# Minibinder variants against 6,7-dimethyl-8-ribityllumazine synthase

The target was a bacterial 6,7-dimethyl-8-ribityllumazine synthase.

Target sequence: MSHALKCKINSSWKIGVVTSRFNDEITTKLLEGALNKLTELGMTTEQILSVSVPGAYEIPLAAKWLLEKECAGIIALGAVIRGETSHYDYVCSAVERGCTTLQLEYGSPVVFGVLTTDNESQAINRIGGLHGHKGEDAAAILIEMLNLKESLTTPKTKEKKGDRLQNNHNEFIS

Starting minibinder sequence: MSGYDYPNMSEAEVEALARRVKRERRRARSYREYDYYRNLLVYLYVVLKAMRAGDRLAERRARAAARRVVERHHQ

Predicted complex (target, then binder):
């Protein structure tokens, strides 16, 4: 559990980060956690297309545009707090459905880092409080899913053991 | 203009810059200004976290990122 799994950063990945501006202090902290995690894992800023949108409702369309620009995956960051909008349930449903649809449509991770909480205190506890950090978690999940995708879809064309002359045909001991 | 010597700023100097950038974001008059200050602020926070963790590689990467945000804004 602790640190057994290795995550690699493929230098060819470009990832999109879509962050809503509504509740901007909270969503900026989400972005901070996500970018901090990506930096820890070795991703460079040239690999990151970071855009903002007015509110969480606009996240799926921006995510789609970034996927169309060939981003390998998306981190969706937002905060929807009950009582700050009369349409709380509609916004939450729209962004969840949109992100889910995009994942399956493009075959690429669209990680849902959108806080949907009853009040601001609950949101703050999920950006570095007692309940971890939603933005950091979203970035970690993105990288893990990208590694999983590569392991399932990358041809084994350059597995080298380096040592053994291959007098036999293609007999490999992995 | 000159002057952002990110490789040499102390933790206290980065903290002070972050507070100023946060105020400028709140006062932003356009979405371009908002996005600029927000992106810069986030990378300054990442610099601070890396400094506090003693992670020199992450710190160098974050400082370079903050500098590029500033450079790109002024092009």
């Amino acid at each position: 559990m602790s640190h057994a799994l290795k995550c690699k950063i493929n230098s060819s990945w470009k990832i999109g980060v879509v962050t809503s501006r509504f509740n901007d202090e909270i969503t900026t902290k989400l972005l901070e956690g996500a970018l901090n995690k990506l930096t820890e894992l070795g991703m460079t800023t040239e690999q990151i297309l970071s855009v903002s949108v007015p509110g969480a409702y606009e996240i799926p369309l921006a995510a789609k545009w970034l996927l169309e620009k060939e981003c390998a995956g998306i981190i969706a960051l937002g905060a929807v707090i009950r009582g700050e909008t009369s349409h709380y349930d509609y916004v939450c449903s729209a962004v969840e459905r949109g992100c889910t649809t995009l994942q399956l449509e493009y075959g690429s991770p669209v990680v849902f880092g959108v806080l949907t909480t009853d009040n601001e205190s609950q949101a703050i506890n999920r950006i570095g409080g007692l309940h971890g950090h939603k933005g950091e978690d979203a970035a970690a999940i993105l990288i893990e899913m990208l590694n999983l995708k590569e392991s399932l879809t990358t041809p084994k064309t350059k597995e080298k053991k380096g040592d053994r002359l291959q007098n036999n045909h293609n007999e490999f001991i992995s | 203009m000159s002057g952002y010597d990110y490789p040499n700023m102390s933790e206290a100097e980065v903290e002070a810059l972050a507070r100023r950038v946060k105020r400028e974001r709140r006062r932003a008059r356009s979405y371009r200004e908002y996005d600029y200050y927000r992106n810069l602020l986030v990378y300054l926070y990442v610099v601070l976290k890396a400094m506090r963790a003693g992670d020199r590689l992450a710190e160098r990467r974050a400082r370079a990122a903050a500098r590029r945000v500033v450079e790109r804004h002024h092009q």

All structures and binding effects described here were computed, not measured.

## V46S

Val46, in helix 2 of the binder, rested against target Leu35, Asn36 and Thr39. Its mutation to serine was disfavored by the calculation, so the starting design remained the parent sequence, the best so far and the basis for the next variant. The variant could not be placed reliably on the target, leaving its contacts unknown. A small, polar serine was probably a poor substitute for valine beside a leucine.

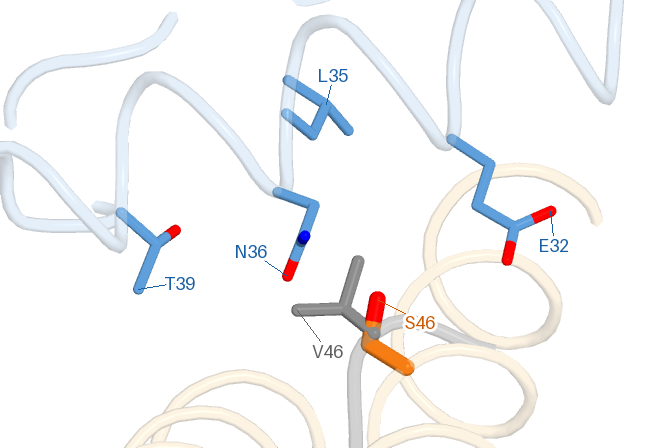
Binder mutation V46S, with the old side chain in gray, the new one in orange, and target Glu32, Leu35, Asn36 and Thr39 in blue. In every panel, a dashed line is a polar contact in that particular model; only those that persist from model to model count as bonds in the text.

## Y45Q

The neighboring binder residue, Tyr45, lay against target Glu32 and was changed to glutamine. Predicted binding was essentially unchanged, and tyrosine was retained. Gln45 still met Glu32, while binder Arg68 gained packing against target Glu46. The aromatic ring seemed dispensable as long as another side chain could reach the same surface.

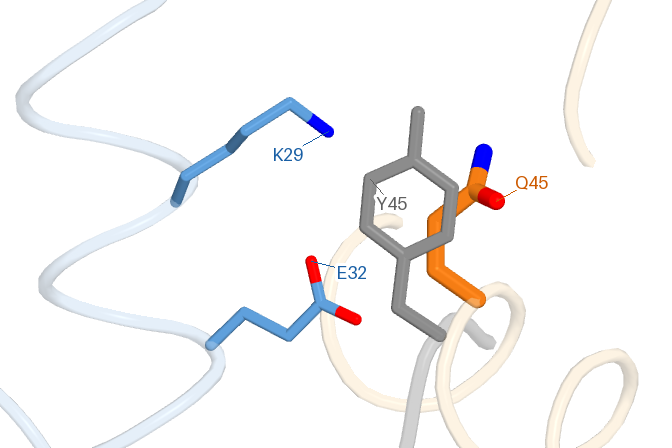
Binder mutation Y45Q beside target Lys29 and Glu32.

## R38T

Threonine replaced binder Arg38 in helix 2. The arginine had pressed against target Thr19 and Thr28 and formed hydrogen bonds to Thr27, Thr28 and the Ser20 backbone. Predicted binding was greatly improved, and R38T entered the parent sequence.

Thr38 only grazed target Leu31, and binder Tyr34 gained a hydrogen bond to target Asp24. These sparse contacts do not explain so large an effect. One possibility is that fitting a long, charged arginine into this site cost more, through crowding or loss of surrounding water, than its hydrogen bonds repaid.

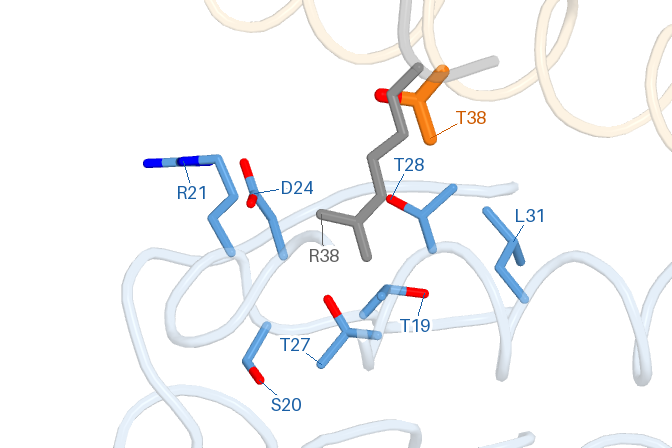
Binder mutation R38T among target Thr19, Ser20, Arg21, Asp24, Thr27, Thr28 and Leu31.

## D35S

Binder Asp35, in helix 2, lay against Val51 in a target strand and hydrogen-bonded to both the backbone and the side chain of target Ser52. With serine in its place, predicted binding was greatly reduced, and the parent sequence kept aspartate. Ser35 made only faint contact with Ser52. Its shorter, neutral side chain probably could not replace a carboxylate able to accept hydrogen bonds from backbone and hydroxyl together.

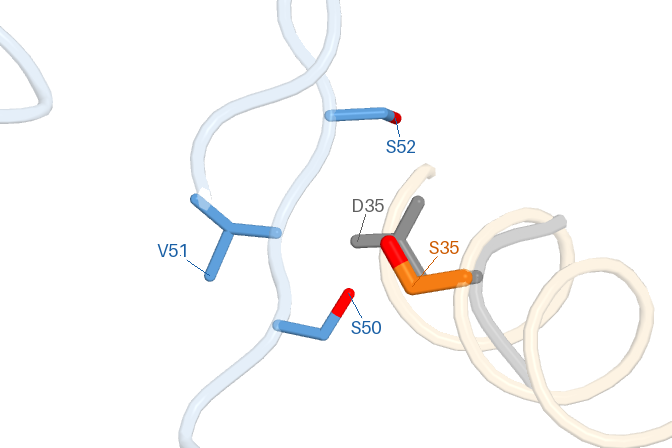
Binder mutation D35S next to target Ser50, Val51 and Ser52.

## T38Q+R72L

This variant changed binder Thr38 to glutamine and Arg72, in helix 3, to leucine. Thr38 had just reached target Leu31, while Arg72 had contacted target Glu46 and hydrogen-bonded to the Thr45 backbone. The calculation favored the pair, and both mutations were carried forward.

Gln38 settled against Leu31, whereas Leu72 only brushed Thr45 and Glu46. Binder Asn39 gained a hydrogen bond to the backbone of target Ser50. Meanwhile, binder Tyr34 lost its bond to target Asp24, and binder Tyr43 lost its packing against target Thr45. Glutamine may have offered useful reach without arginine's charge, but neither mutation was tested alone, so neither can be given the credit.

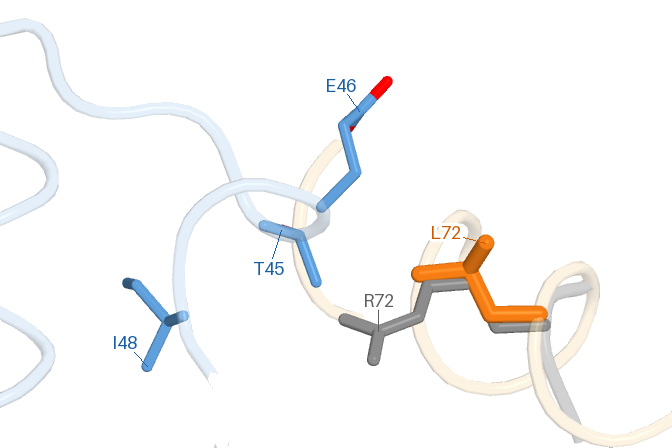
Binder mutation R72L with target Thr45, Glu46 and Ile48.

## Y31N

Binder Tyr31, in helix 2, leaned on Arg21 in a target loop and was mutated to asparagine. Predicted binding was improved, making this variant the parent sequence. Asn31 had little contact with Arg21, but binder Arg25 gained a salt bridge to target Asp24. Removing the bulky ring may have let this end of the binder sit more comfortably against the target.

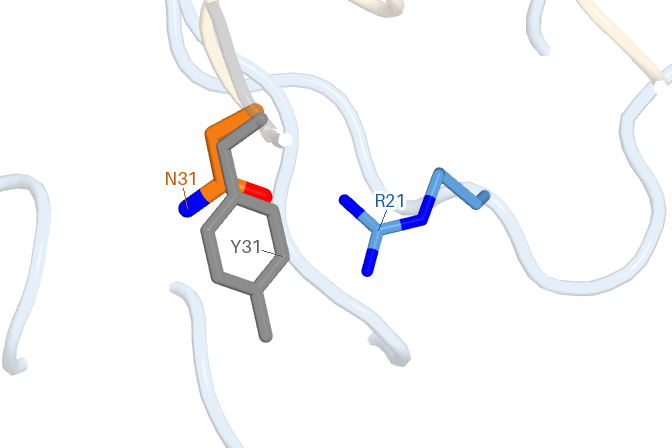
Binder mutation Y31N near target Arg21.

## R27N

Arg27, in binder helix 1, had no persistent contact with the target. Changing it to asparagine left predicted binding about the same, and the mutation was not kept. Asn27 found no steady partner either, which probably explains why losing the charge mattered so little.

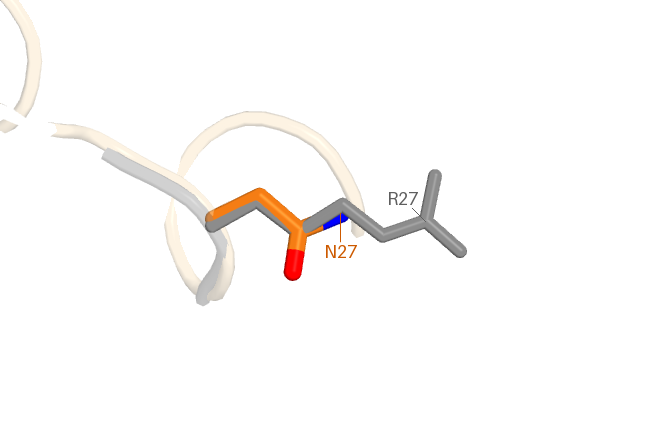
Binder mutation R27N, with no target residue close enough to be drawn.

## A65G+R68P

In binder helix 3, Ala65 became glycine and Arg68 became proline. Ala65 had lightly touched target Thr45, while Arg68 had lain across target Thr45 and Glu46 and formed a salt bridge with the latter. The combination was strongly disfavored by the calculation, and the parent sequence stood.

Gly65 still grazed Thr45, but Pro68 had no stable target contact. Binder Arg25 lost its salt bridge to target Asp24, and binder Leu72 its packing against Glu46. New contacts from binder Tyr43, Lys49 and Arg61, to target Thr45, Glu136 and the Thr39 backbone respectively, did not compensate. Both glycine and proline tend to destabilize helices, so a weakened helix 3 may have compounded the loss of the Arg68 salt bridge. The effects of the two mutations could not be separated.

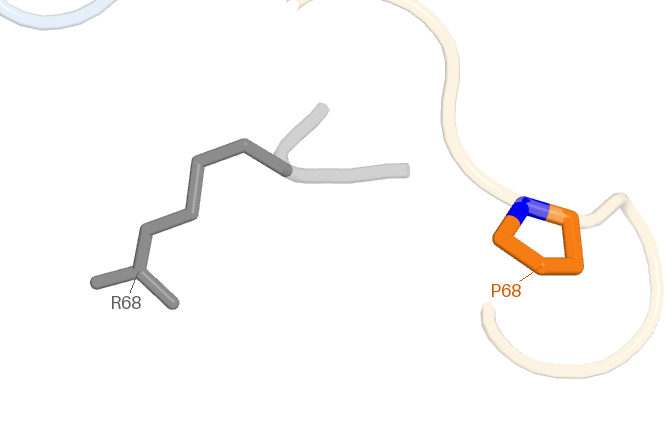
Binder mutation R68P, with the old binder overlaid on the new pose and no target residue near enough to be drawn.

## A58V

Valine was substituted for binder Ala58, a helix 3 residue with no consistent target contact. The variant was favored by the calculation and became the parent sequence.

Val58 reached target Glu40 and packed against it. Binder Arg61 gained hydrogen bonds to the backbones of target Thr39 and Glu40, and binder Lys49 formed a salt bridge with target Glu136. The salt bridge from binder Arg25 to target Asp24 was lost, as was the packing of binder Leu72 against target Glu46. The larger side chain plausibly filled a gap and helped seat helix 3 against the target helix.

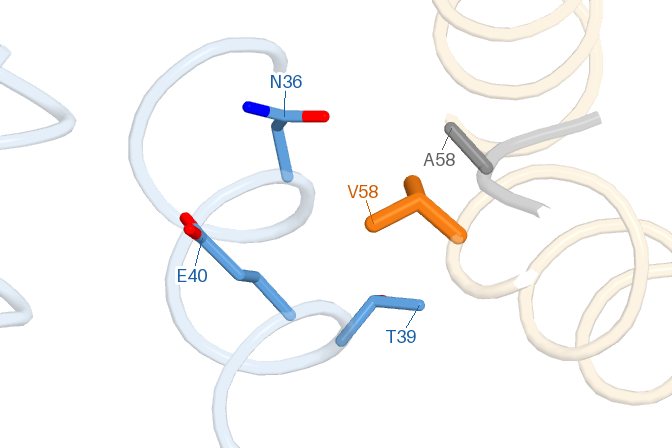
Binder mutation A58V facing target Asn36, Thr39 and Glu40.

## K49R

Binder Lys49, the helix 2 residue paired with target Glu136, was exchanged for arginine. The calculation showed no clear preference, so lysine stayed. Arg49 preserved the salt bridge and added packing against target Asn36. Either positive side chain appeared to serve, with no evident benefit from the extra contact.

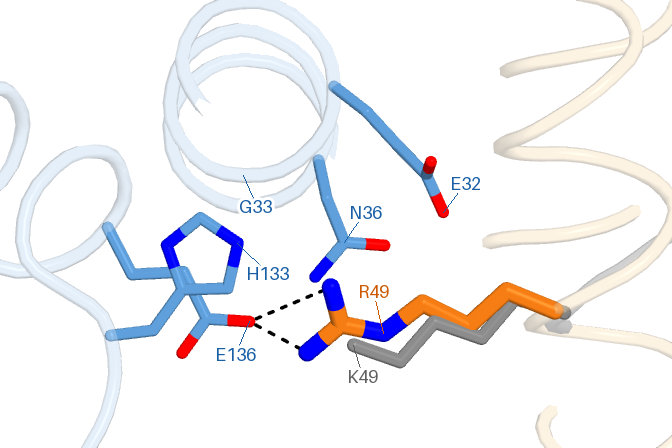
Binder mutation K49R with target Glu32, Gly33, Asn36, His133 and Glu136.

## A65V

Binder Ala65, in marginal contact with target Thr45, was changed to valine. Predicted binding was reduced, and alanine was retained. The Val65 backbone hydrogen-bonded to Thr45, and binder Leu72 gained packing against the same residue. Binder Arg61 came to rest on target Gly42 but lost its hydrogen bond to the target Thr39 backbone. Valine branches close to the backbone and suits helices less well than alanine, so it may have disturbed the fit of helix 3 at this point.

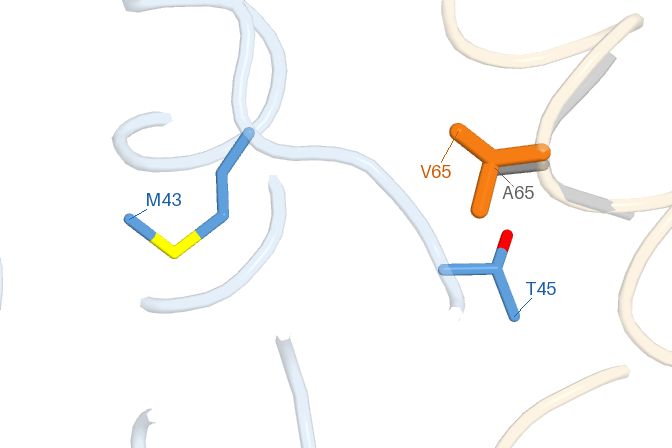
Binder mutation A65V beside target Met43 and Thr45.

## R32P

Proline replaced binder Arg32, which lay early in helix 2 and had no lasting target contact. Predicted binding was about unchanged, and the parent sequence stayed as it was. Pro32 also lacked a steady partner, although binder Asn31 gained a hydrogen bond to target Arg21. Proline is often tolerated in the first turn of a helix, which may be why it carried no apparent cost here.

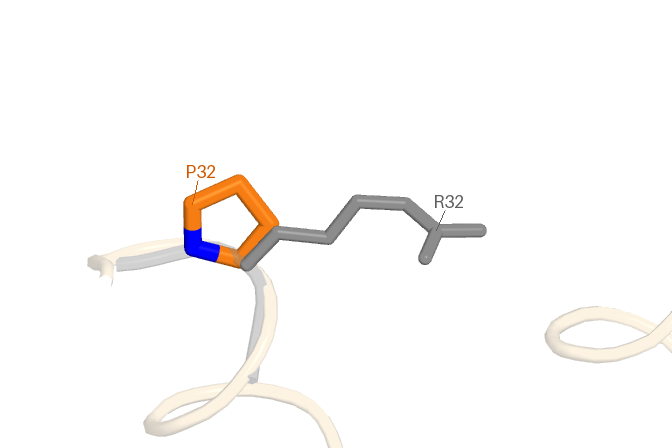
Binder mutation R32P, with no target residue within drawing distance.

## R25K

In helix 1, binder Arg25 donated a hydrogen bond to target Thr28. Its mutation to lysine was neither favored nor disfavored and was not carried forward. Lys25 kept that bond and added a salt bridge to target Asp24. Binder Tyr34 also hydrogen-bonded to Asp24, and binder Gln38 packed against Thr28. The added contacts brought no clear gain, perhaps because the polar ones largely replaced interactions with water.

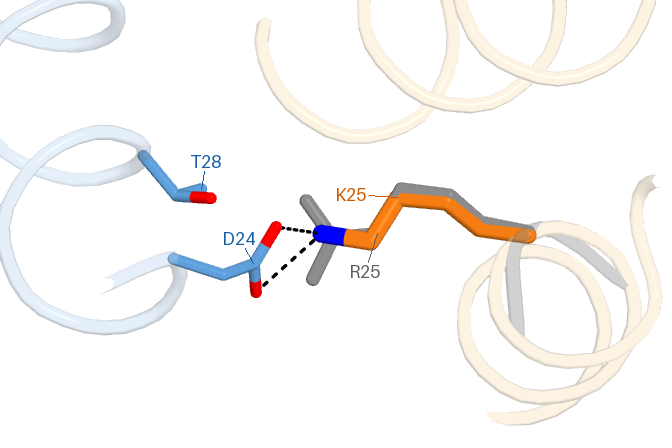
Binder mutation R25K near target Asp24 and Thr28.

## K22R+Y36F

Binder Lys22 in helix 1 became arginine, and Tyr36 in helix 2 became phenylalanine. Neither original residue had engaged the target consistently. Together the mutations left predicted binding essentially unchanged, and neither was adopted. Arg22 only skimmed target Glu25, and Phe36 made no steady contact. Both were conservative changes that probably lay too far from the main interface to matter.

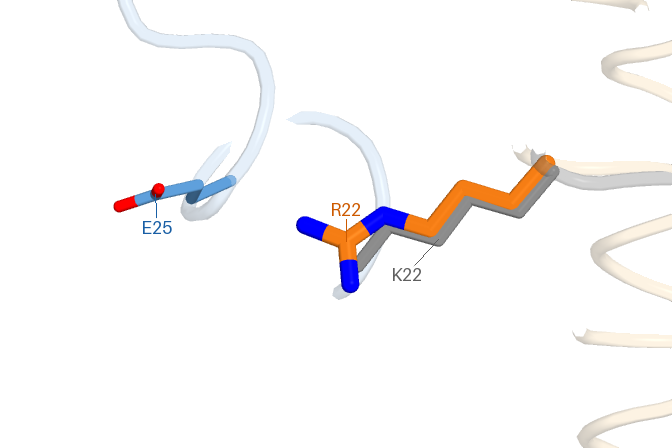
Binder mutation K22R next to target Glu25.

## V46I

Binder Val46, which in this parent sequence rested on target Asn36, was enlarged to isoleucine. The calculation rated the two about equally, and valine was kept. Ile46 contacted target Leu35 as well as Asn36. Taken with the earlier serine variant, this suggested that nonpolar character mattered more here than one additional carbon.

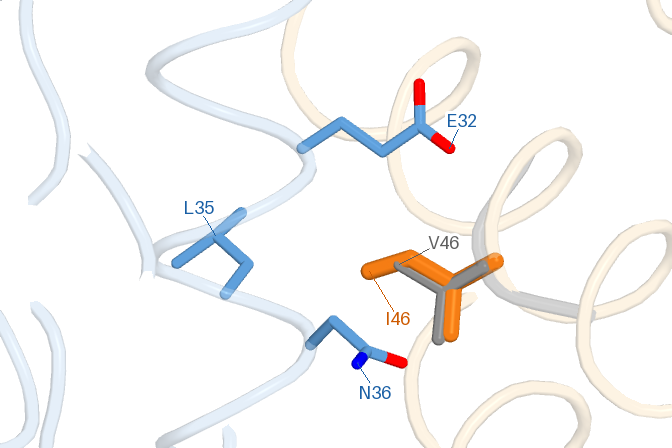
Binder mutation V46I with target Glu32, Leu35 and Asn36.

## A65Q

Glutamine was placed at binder position 65, where alanine made only slight contact with target Thr45. Predicted binding was effectively unchanged, so alanine remained. Gln65 lay against target Thr44 and formed backbone and side-chain hydrogen bonds with Thr45. Being flexible and unbranched near the backbone, glutamine may have fitted where valine did not, while its new bonds perhaps only offset the cost of holding it in place.

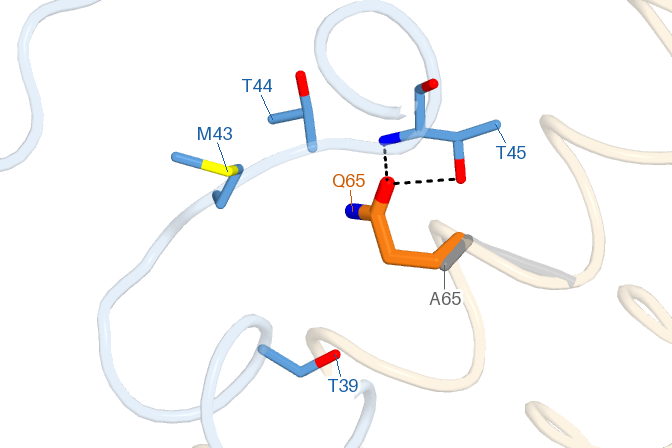
Binder mutation A65Q among target Thr39, Met43, Thr44 and Thr45.

## Y31N+R38Q+A58V+R72L

The best design overall was the variant that added A58V. It differed from the start by Y31N+R38Q+A58V+R72L, with position 38 having passed through threonine. Its predicted binding was greatly improved over the starting design, and its interface was modelled with confidence.

Final sequence: MSGYDYPNMSEAEVEALARRVKRERRRARSNREYDYYQNLLVYLYVVLKAMRAGDRLVERRARAAARRVVELHHQ

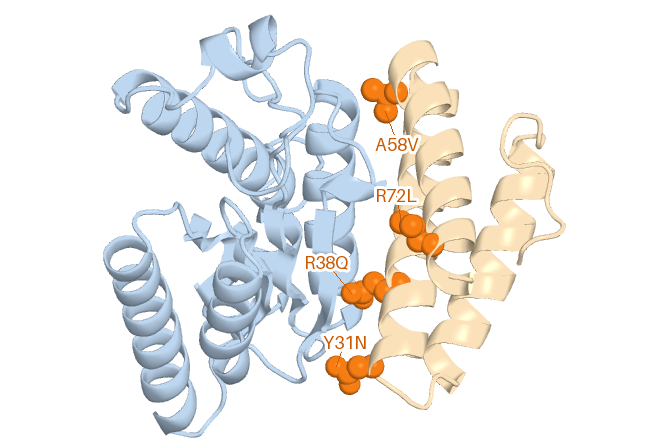
The whole final complex, with the target in pale blue, the binder in pale orange and the side chains that differ from the start as orange spheres.

In the final model, binder helix 2 carried most of the interface. Its Asp35 and Asn39 hydrogen-bonded to the target strand at Ser52 and Ser50, while its Tyr34 lay against target Arg21 and Ser52. Binder Gln38, Val42, Tyr43, Tyr45 and Val46 covered the target helix face formed by Thr28, Leu31, Glu32, Leu35 and Asn36. From helix 3, binder Val58 and Arg61 engaged the target around Thr39 and Glu40, and binder Arg68 met target Thr45 and Glu46. Helix 1 contributed a hydrogen bond from binder Arg25 to target Thr28.

Along binder helix 2, the predictions favored aspartate at 35, a neutral threonine or glutamine at 38, a nonpolar valine or isoleucine at 46, and asparagine over tyrosine at 31. Lysine and arginine served equally at 49, opposite target Glu136. In helix 3, they favored valine over alanine at 58 and alanine or glutamine at 65, with Arg68 kept opposite target Glu46. The choices to avoid, according to the predictions, were arginine at 38, serine at 35 or 46, valine at 65, and glycine at 65 combined with proline at 68.